# Antibody Fv design against a bacterial DNA ligase adenylation domain-containing protein

Target, a bacterial NAD-dependent DNA ligase adenylation domain-containing protein: MTLDSFFVETVDQDLKERIKRLRSIMLINSCIYYEMNENVITDHAWQAFADELADIQNKHPDHVKINWFDQYFEGWDGTSGYNLPLRDPWVYGKAEQILRYHKKEMQNAV

Starting Fv: VH: QVQLQESGAELVRPGASVKLSCKASGYTFTLRWMNWVKQRPGQGLEWIGNIYPSTGKTNYNQKFKDKATLTVDKSSNTAYIQLSSPTSEDSAVYYCTRKEKDISYWGQGTTLTVSA VL: DIQLTQSPALMSASPGEKVTMTCSASSSVSLLYWYQQKPRSSPKPWIYLGKNLASGVPARFSGSGSGTSYSLTISSMEAEDAATYYCQQTNKLPRTFGGGTKLELK

Predicted structure:
Amino acid sequence: MTLDSFFVETVDQDLKERIKRLRSIMLINSCIYYEMNENVITDHAWQAFADELADIQNKHPDHVKINWFDQYFEGWDGTSGYNLPLRDPWVYGKAEQILRYHKKEMQNAV
Amino acid sequence: QVQLQESGAELVRPGASVKLSCKASGYTFTLRWMNWVKQRPGQGLEWIGNIYPSTGKTNYNQKFKDKATLTVDKSSNTAYIQLSSPTSEDSAVYYCTRKEKDISYWGQGTTLTVSA
Amino acid sequence: DIQLTQSPALMSASPGEKVTMTCSASSSVSLLYWYQQKPRSSPKPWIYLGKNLASGVPARFSGSGSGTSYSLTISSMEAEDAATYYCQQTNKLPRTFGGGTKLELK
């Protein structure tokens, strides 16, 4: 392995990790919004994350096979989270957990 | 404030290629798909296709694949639709439109008339 | 391609009348939108994701349905509601519209 090859592989891993994080953000916050009728992040913040994810995936099609909801983000354009798997047990469970913490923070903010 | 400003009405003869424009403002032009929609007089709406300005990637409705060519100029935040070999069937209003978290934004439409 | 069939193509209603129109999809959709269009105007977003009113839409409008069957209802017709209404799906490419329901004031 050359030094340049090592740096390319490191960048690839960082990019895939970013995609995974952004997909998780979209899944969780779309679930909070559509399934739970609540907001934890603003619509502006949601759209900024959606724009970043959609752009990375359009520019780096070789990095989108990460075994993390791949099929649901194939061709995803960042305009809606409603058709994502919001009832997936992991997604729904994380959304409930985050919403509970958010509500506790709101009760304590006075 | 999001705006999609389309070019003015066009009158062309059959076969004379035409290029319609849509200038975008108020959002990050390169990060959002721009869609084009056709509406013939007194008829419904047809999706022509879309383009991703950052890469130039396109998706076409098969019906329009040999008729329409979608391009962008990133430096001027402008999307284009070019119609090849226009006929009277291409006489319509052409809209540019995009969506942001389930809400769509539409240009005012450009009327194209193809007449002998 | 997902075909959307709107019914009826043309209807009339008197002021105060309840109006219901439908949009049927050839396969299940979830990203279903309604637009209102008046003559010489662009389509206006009216209902998004089957049930949510767009900004500025009067509360007399409602959307319902899921899967292959969606409807738009006006609880009490007003003169300004006379327009053509289109449904659209964006679940799959090509994006498709219904043929429209033209609602006229009787």
């Amino acid at each position: 392995m050359t030094l340049d090859s090592f740096f390319v592989e490191t960048v690839d891993q960082d990019l895939k990790e970013r995609i995974k994080r952004l997909r998780s953000i979209m899944l969780i916050n779309s679930c909070i919004y559509y399934e739970m009728n609540e907001n934890v992040i603003t619509d502006h913040a949601w759209q900024a994350f959606a724009d970043e994810l959609a752009d990375i995936q359009n520019k780096h099609p070789d990095h989108v096979k990460i075994n993390w909801f791949d099929q649901y983000f194939e061709g995803w354009d960042g305009t809606s989270g409603y058709n994502l798997p919001l009832r997936d047990p992991w997604v729904y469970g994380k959304a409930e957990q985050i919403l509970r913490y958010h509500k506790k923070e709101m009760q304590n903010a006075v | 404030q999001v705006q999609l400003q389309e070019s003015g009405a066009e009158l062309v003869r059959p076969g004379a290629s035409v290029k319609l424009s849509c200038k975008a403002s108020g959002y990050t032009f390169t990060l959002r798909w721009m869609n084009w929609v056709k509406q013939r007089p007194g008829q419904g709406l047809e999706w022509i296709g879309n383009i991703y300005p950052s890469t130039g990637k396109t998706n076409y409705n098969q019906k329009f694949k040999d008729k329409a060519t979608l391009t962008v100029d990133k430096s001027s935040n402008t999307a284009y639709i070019q119609l090849s070999s226009p006929t009277s069937e291409d006489s319509a209003v052409y809209y540019c439109t995009r969506k942001e978290k389930d809400i769509s934004y539409w240009g005012q439409g450009t009327t194209l008339t193809v007449s002998a | 391609d997902i075909q959307l069939t709107q019914s009826p193509a043309l209807m009339s209603a008197s002021p105060g009348e309840k109006v219901t129109m439908t949009c049927s999809a050839s396969s299940s959709v979830s990203l279903l939108y309604w637009y209102q269009q008046k003559p010489r105007s662009s389509p206006k977003p009216w209902i998004y994701l089957g049930k949510n009113l767009a900004s500025g839409v009067p509360a007399r409008f409602s959307g319902s349905g899921s899967g292959t069957s969606y409807s738009l209802t006006i609880s009490s017709m007003e003169a300004e509601d006379a327009a053509t209404y289109y449904c659209q799906q964006t679940n799959k490419l090509p994006r498709t519209f219904g043929g429209g329901t033209k609602l006229e004031l009787k």

The site comprised a helical stretch of the target from D43 to K59, the helical residues Y33 and Y34, and a loop from G75 to N83. In the starting design, CDR-H1 and CDR-H2 of the heavy chain (HC) lay mainly along the helical stretch, while CDR-H3 reached target Y33, Y34, D43 and T79. The light chain (LC) mostly covered the loop, where LC R95 formed a salt bridge with target D77.

Numbering is sequential along each chain and does not follow an antibody scheme. All structures here were computed models, and the binding outcomes were predictions drawn from them, not measurements.

Round 1. The edits were HC L31K/K101R. In CDR-H1, L31 had rested on target D51 and D55. In CDR-H3, K101 had lain against target Y33 and W46 and formed a salt bridge with D43. Next to the starting design, the variant was predicted to bind better, and both edits were carried forward. HC K31 only grazed target A48 and D51, while HC R101 kept the lysine's packing and salt bridge but lost a backbone hydrogen bond to target T79. The pose shifted: HC R32 traded its salt bridge with target D51 for a hydrogen bond to the H44 backbone, and HC W33 left target D77 to bond with D51 through its own backbone. Lysine may have suited the acidic helix better than leucine, but neither edit was tested alone.

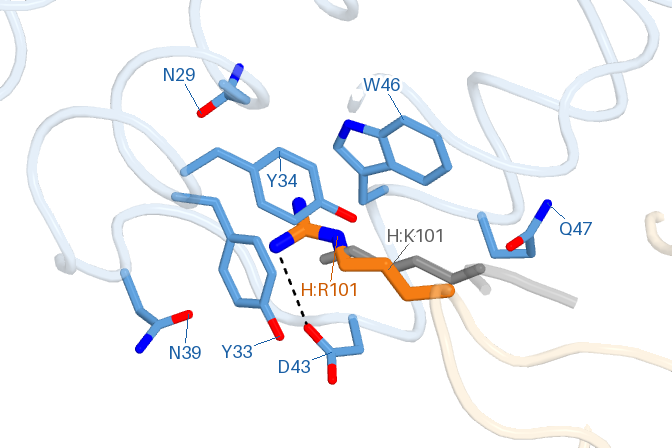
HC K101R, with the old side chain in gray, the new one in orange, and target residues including Y33, D43 and W46 in blue. Throughout, dashed lines are the polar contacts of just the one model drawn; only those that persist from model to model count as bonds in the text.

Round 2. HC R32S/N59L changed a CDR-H1 arginine that had hydrogen-bonded to target H44 and lain along Q47 and A48, and a CDR-H2 asparagine that had bonded to target N58. Set against the best design so far, the variant's predicted binding was far inferior, and it was dropped. No reliable complex emerged. Serine lacks arginine's reach and leucine has no polar side chain, so either edit could have been responsible.

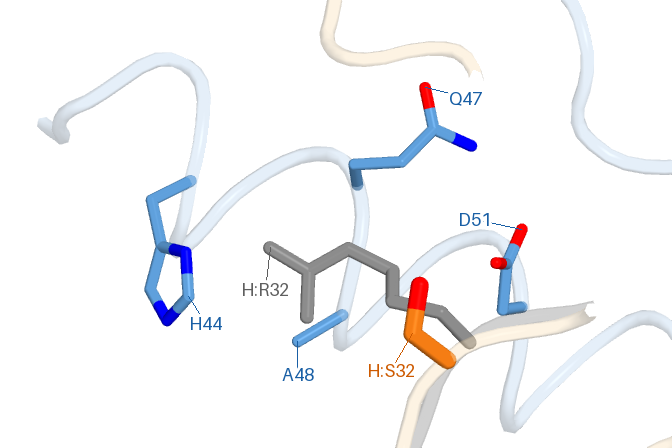
HC R32S, overlaid on the earlier pose, with target H44, Q47, A48 and D51.

Round 3. HC E100H replaced a CDR-H3 glutamate that had sat against target D43 and hydrogen-bonded to both the side chain and backbone of H44. Swapping it in was predicted to leave the Fv a weaker binder, so glutamate stayed. The histidine lay against target Q47 instead, and the pose shifted, returning HC R32 to target D51 and HC W33 to target D77. This suggested that the glutamate's bonds had helped hold the arrangement reached in round 1.

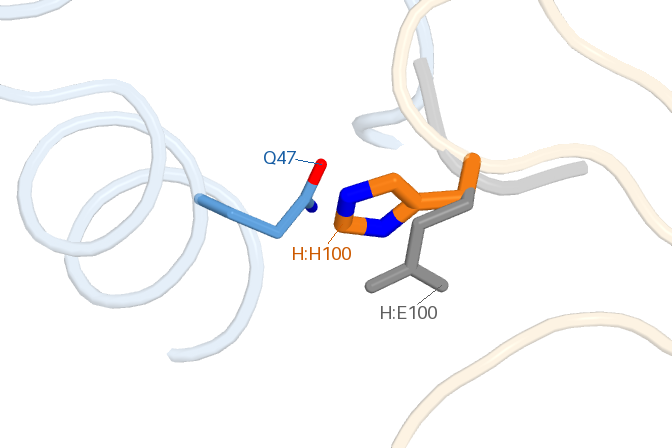
HC E100H beside target Q47, with the old binder overlaid on the new pose.

Round 4. LC L31F/L49F altered two leucines that had shared target Y82. L31 in CDR-L1 had also touched target S80 and N83, and L49 in CDR-L2 had touched target Y34. Grafting the pair onto the best design so far greatly loosened its predicted grip, and neither edit was kept. The Fv could not be placed with confidence. The rings may have crowded the target tyrosines, though their effects were not separated.

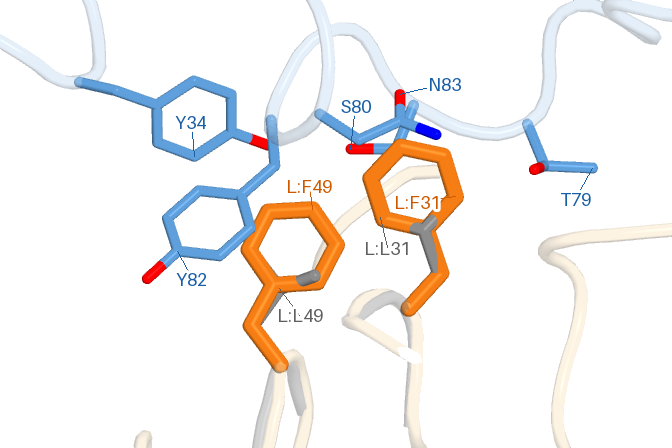
LC L31F/L49F, overlaid on the earlier pose, with target Y34, S80, Y82 and N83.

Round 5. HC E100S put a small polar residue where glutamate had met target D43 and H44. Next to the best design so far, the variant was predicted to bind far worse and was set aside. Its pose was uncertain. Serine, short and uncharged, probably could not reproduce the bonds to target H44.

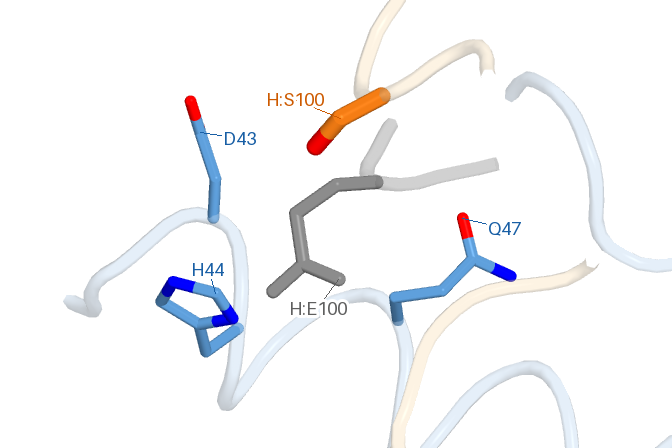
HC E100S with target D43, H44 and Q47.

Round 6. LC L93K changed a CDR-L3 leucine that had leaned on target D77. When the variant was set against the best design so far, its computed binding was far superior, and the edit was adopted. The lysine made only glancing contact with target N58, G75 and D77, so direct contacts did not explain the size of the gain. A positive charge was plausibly a better neighbor for the aspartate than a hydrophobic group.

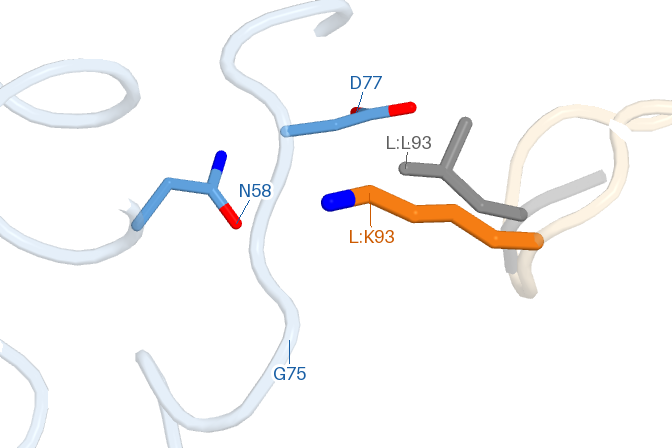
LC L93K with target N58, G75 and D77.

Round 7. HC Y52F/E100H removed the hydroxyl from a CDR-H2 tyrosine that had lain on target D51 and D55, and again replaced the glutamate next to target D43 and H44. The swap was expected to make a much weaker binder and was not retained. HC F52 met target A54, D55 and N58, and HC H100 moved to target Q47. The pose shifted much as in round 3, with HC W33 losing its bonds to target D51. The histidine therefore probably caused part of the loss, while the phenylalanine's share was unclear.

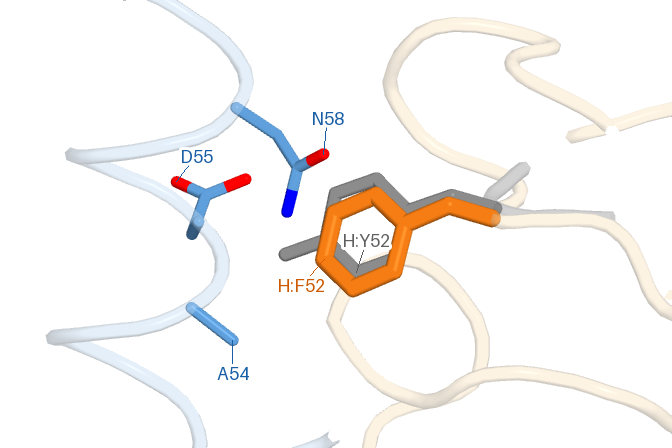
HC Y52F with target A54, D55 and N58, the old binder overlaid on the new pose.

Round 8. HC Y27I/LC N91S edited two peripheral residues, which had just brushed target H44 from CDR-H1 and target N83 from CDR-L3, respectively. Grafting them onto the best design so far sharply loosened its modeled grip, and both were discarded. Neither new residue held a steady contact, although LC S30 gained a hydrogen bond to target N83. These small changes did not account for the loss. One of the old residues may have supported the shape of its own loop.

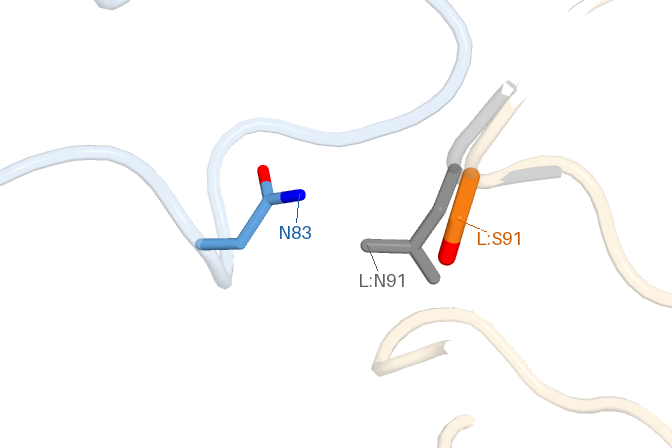
LC N91S beside target N83.

Round 9. HC R32T/K57Y replaced the arginine spanning target H44, Q47 and A48, and a CDR-H2 lysine that had touched target N58. The variant was predicted to bind about as well as the best design so far, which stayed unchanged. HC T32 touched only target Q47, HC Y57 covered target N58 and K59, and HC R101 gained a hydrogen bond to target N39. Either the arginine was dispensable or the gains offset its removal. This cast some suspicion on HC N59L in round 2, without settling the matter.

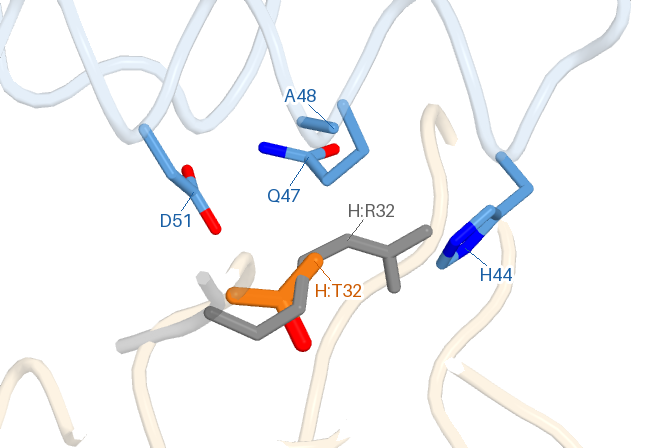
HC R32T with target H44, Q47, A48 and D51.

Round 10. HC Y52W/K57G enlarged the ring that had rested on target D51 and D55 and removed the side chain next to target N58. Against the best design so far, predicted binding was inferior, and the pair was dropped. HC W52 added contact with target E52 and a hydrogen bond to D55, and HC R101 bonded to the target N29 backbone. However, HC G57 made no lasting contact, and HC T55 lost its packing and hydrogen bond with target D55. Those losses may have outweighed the gains.

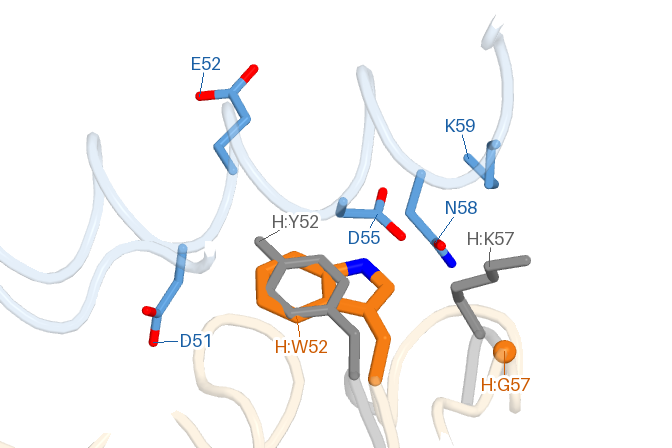
HC Y52W/K57G with target D51, E52, D55, N58 and K59.

Round 11. HC D102V replaced a CDR-H3 aspartate that had hydrogen-bonded to target Y33 and Y34. Swapping in valine left a far weaker binder in the prediction, so aspartate remained. The model gave no dependable pose. A carboxylate is a good acceptor for tyrosine hydroxyls, and valine presumably left them without a partner.

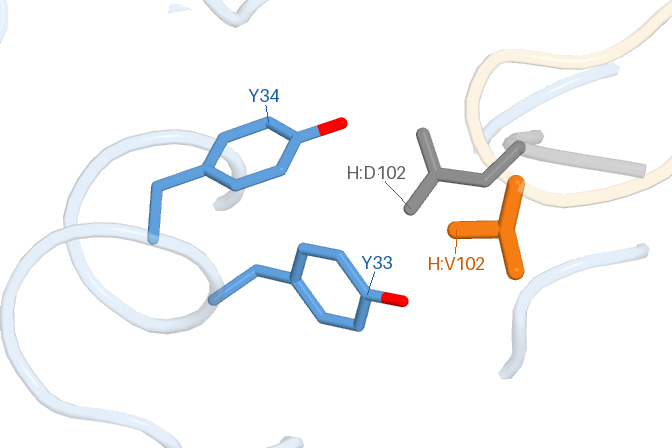
HC D102V, overlaid on the earlier pose, with target Y33 and Y34.

Round 12. LC L49W put tryptophan in place of the leucine lying against target Y34 and Y82. Grafted onto the best design so far, it was predicted to loosen the grip greatly and was rejected. No clear binding mode was found. Together with round 4, this suggested that the spot had room for leucine but not for an aromatic ring.

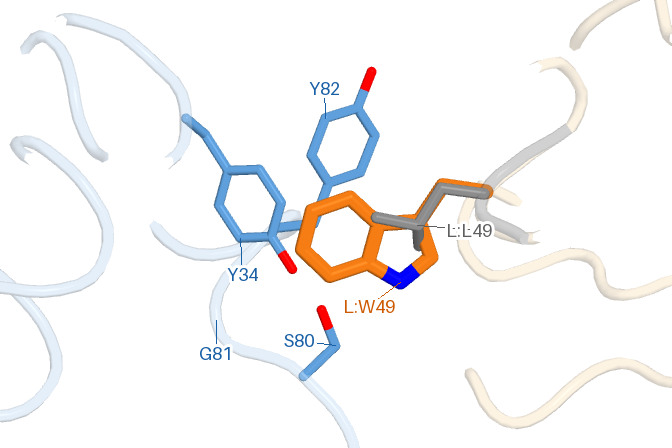
LC L49W, overlaid on the earlier pose, with target Y34, S80, G81 and Y82.

Round 13. HC T55V changed a CDR-H2 threonine that had both touched and hydrogen-bonded to target D55. Compared with the best design so far, the variant was computed to bind far worse, and threonine was kept. The complex could not be modeled reliably. Valine has nearly the same shape, with a methyl in place of the hydroxyl, so the missing hydrogen bond was the likely cause.

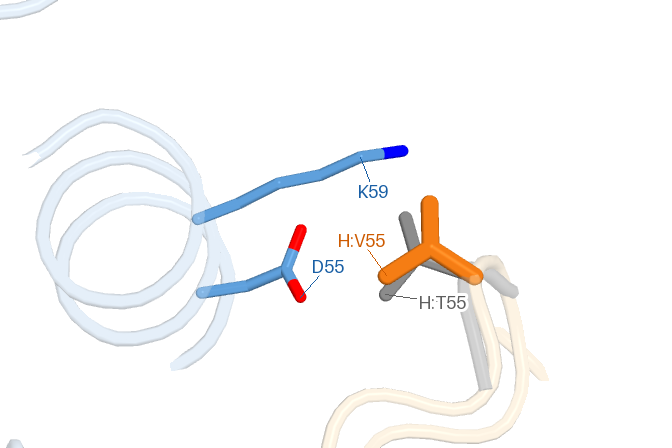
HC T55V, overlaid on the earlier pose, with target D55 and K59.

Round 14. LC K93W replaced the lysine that had skimmed target N58, G75 and D77. Set against the best design so far, its predicted binding was far inferior, and lysine stayed. The tryptophan merely brushed target G75. HC R32 lost a hydrogen bond to target H44 and moved onto D51, while HC W33 lost its backbone bond to target D51 and returned to D77. Lysine had now outdone two hydrophobic residues here, consistent with a preference for positive charge.

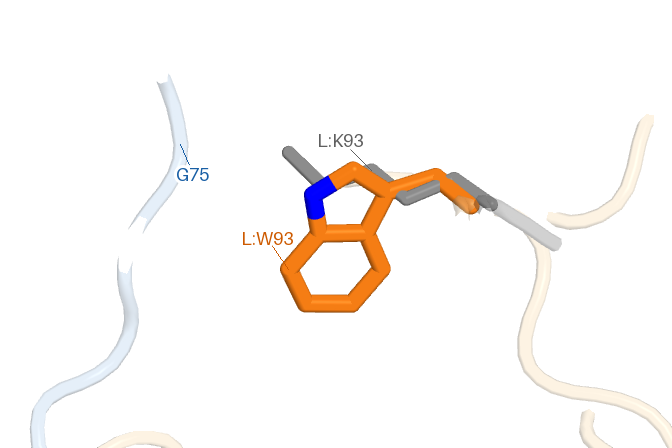
LC K93W beside target G75, with the old binder overlaid on the new pose.

Round 15. HC K99L altered a CDR-H3 lysine that had rested against target T79. The swap was predicted to give a much weaker binder and was not carried forward. Its placement on the target was unresolved. The old contact alone did not explain so large an effect, but the lysine's charge or slender shape may have helped organize CDR-H3.

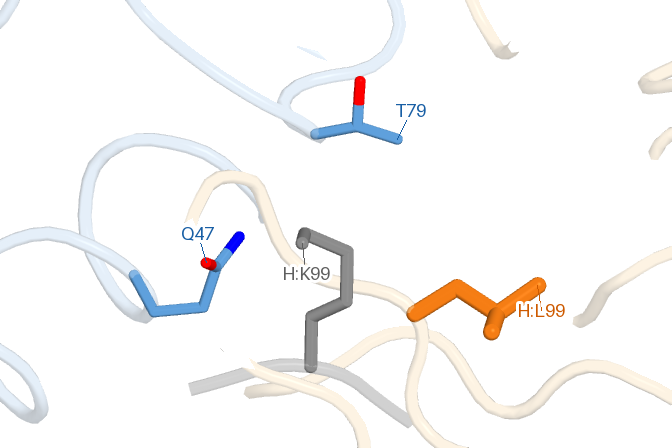
HC K99L, overlaid on the earlier pose, with target Q47 and T79.

Round 16. HC E100D shortened the acidic side chain that had lain against target D43 and H44 and bonded to the H44 backbone. Grafting it onto the best design so far severely loosened the computed grip, so it was dropped. No trustworthy pose resulted. Because the charge was preserved, reach seemed to matter. Histidine, serine and aspartate all lacked glutamate's combination of length and carboxylate.

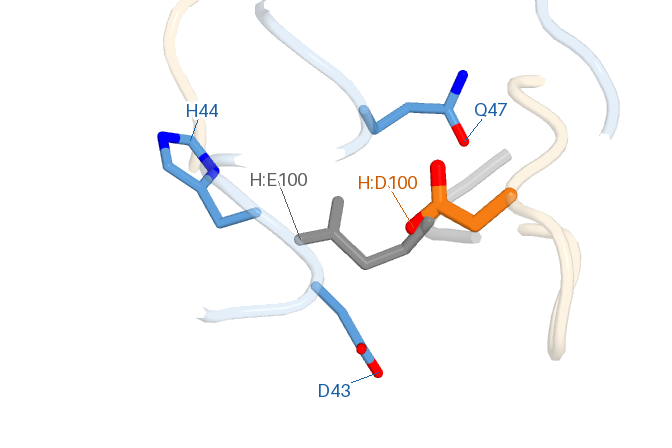
HC E100D, overlaid on the earlier pose, with target D43, H44 and Q47.

Round 17. LC Y33Q replaced a CDR-L1 tyrosine that had been in faint contact with target T79 and S80. Next to the best design so far, the variant was expected to bind far worse and was discarded. The model did not settle on a complex, and the light contacts offered little explanation. This position often lies where the two antibody chains meet, so the ring may have braced the neighboring loops.

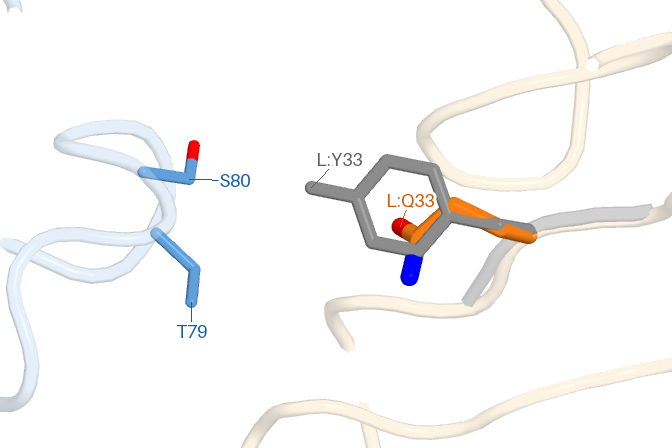
LC Y33Q, overlaid on the earlier pose, with target T79 and S80.

Round 18. HC W33Y/K57V changed the CDR-H1 tryptophan, which had lain on target D51 and D55 and hydrogen-bonded to D51, and the lysine beside target N58. Set against the best design so far, the variant's predicted binding was superior, and both edits were kept. HC Y33 retained the packing and the bond from its own backbone to target D51. It also reached target A54 and bonded to the backbone of D55 in place of that of D51. HC V57 rested on target K59. The tyrosine may have fitted the helix better, and removing a lysine near target K59 may have eased repulsion, but neither effect was isolated.

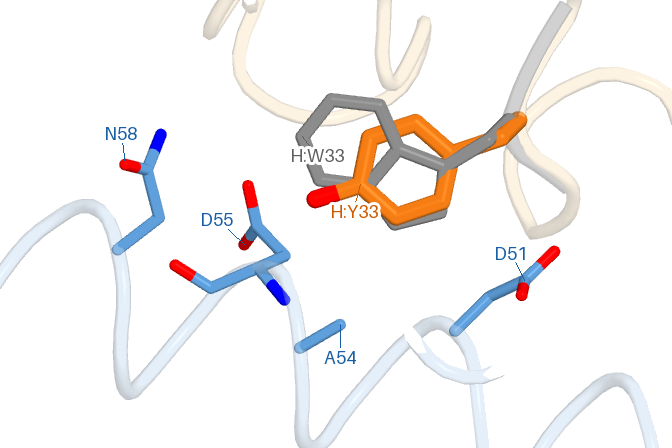
HC W33Y with target D51, A54, D55 and N58.

The best design overall carried HC L31K/W33Y/K57V/K101R and LC L93K. It was predicted to bind far better than the starting design, and its interface was modeled with confidence.

Final Fv: VH: QVQLQESGAELVRPGASVKLSCKASGYTFTKRYMNWVKQRPGQGLEWIGNIYPSTGVTNYNQKFKDKATLTVDKSSNTAYIQLSSPTSEDSAVYYCTRKERDISYWGQGTTLTVSA VL: DIQLTQSPALMSASPGEKVTMTCSASSSVSLLYWYQQKPRSSPKPWIYLGKNLASGVPARFSGSGSGTSYSLTISSMEAEDAATYYCQQTNKKPRTFGGGTKLELK

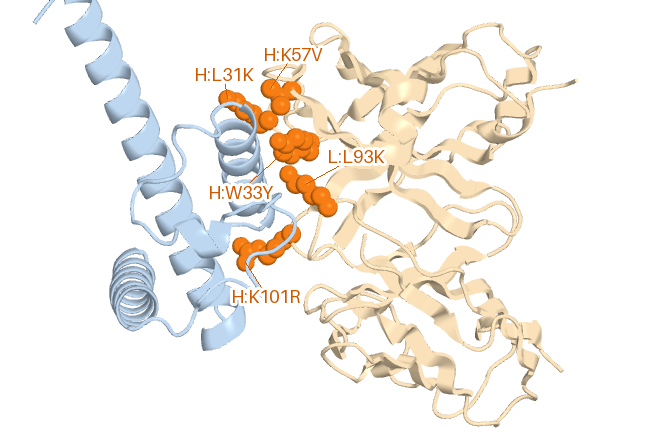
The whole final complex, with the target in pale blue, the binder in pale orange, and side chains that differ from the start as orange spheres.

In CDR-H3, the predictions favored a specific run of charged residues: HC K99 against target T79, HC E100 reaching target H44, and HC D102 bonding to target Y33 and Y34. A long basic residue at HC 101 paired with target D43 and lay against W46. Along the helix, they favored a hydroxyl at HC 55 for target D55. The best design also had tyrosines at HC 33 and 52 over target D51 and D55, and HC N59 bonded to target N58, although those positions were only edited in pairs. HC 32 and 57 appeared to allow some variation.

At the target loop, the predictions favored lysine over a hydrophobic residue at LC 93, near target D77 and its salt bridge with LC R95. They also favored keeping the leucines around target Y82, most clearly LC L49. They argued against aromatic bulk there, against shortening HC E100, and against hydrophobic replacements at HC 55, 99 or 102. They also warned against treating a lightly contacting residue such as LC Y33 as free to change.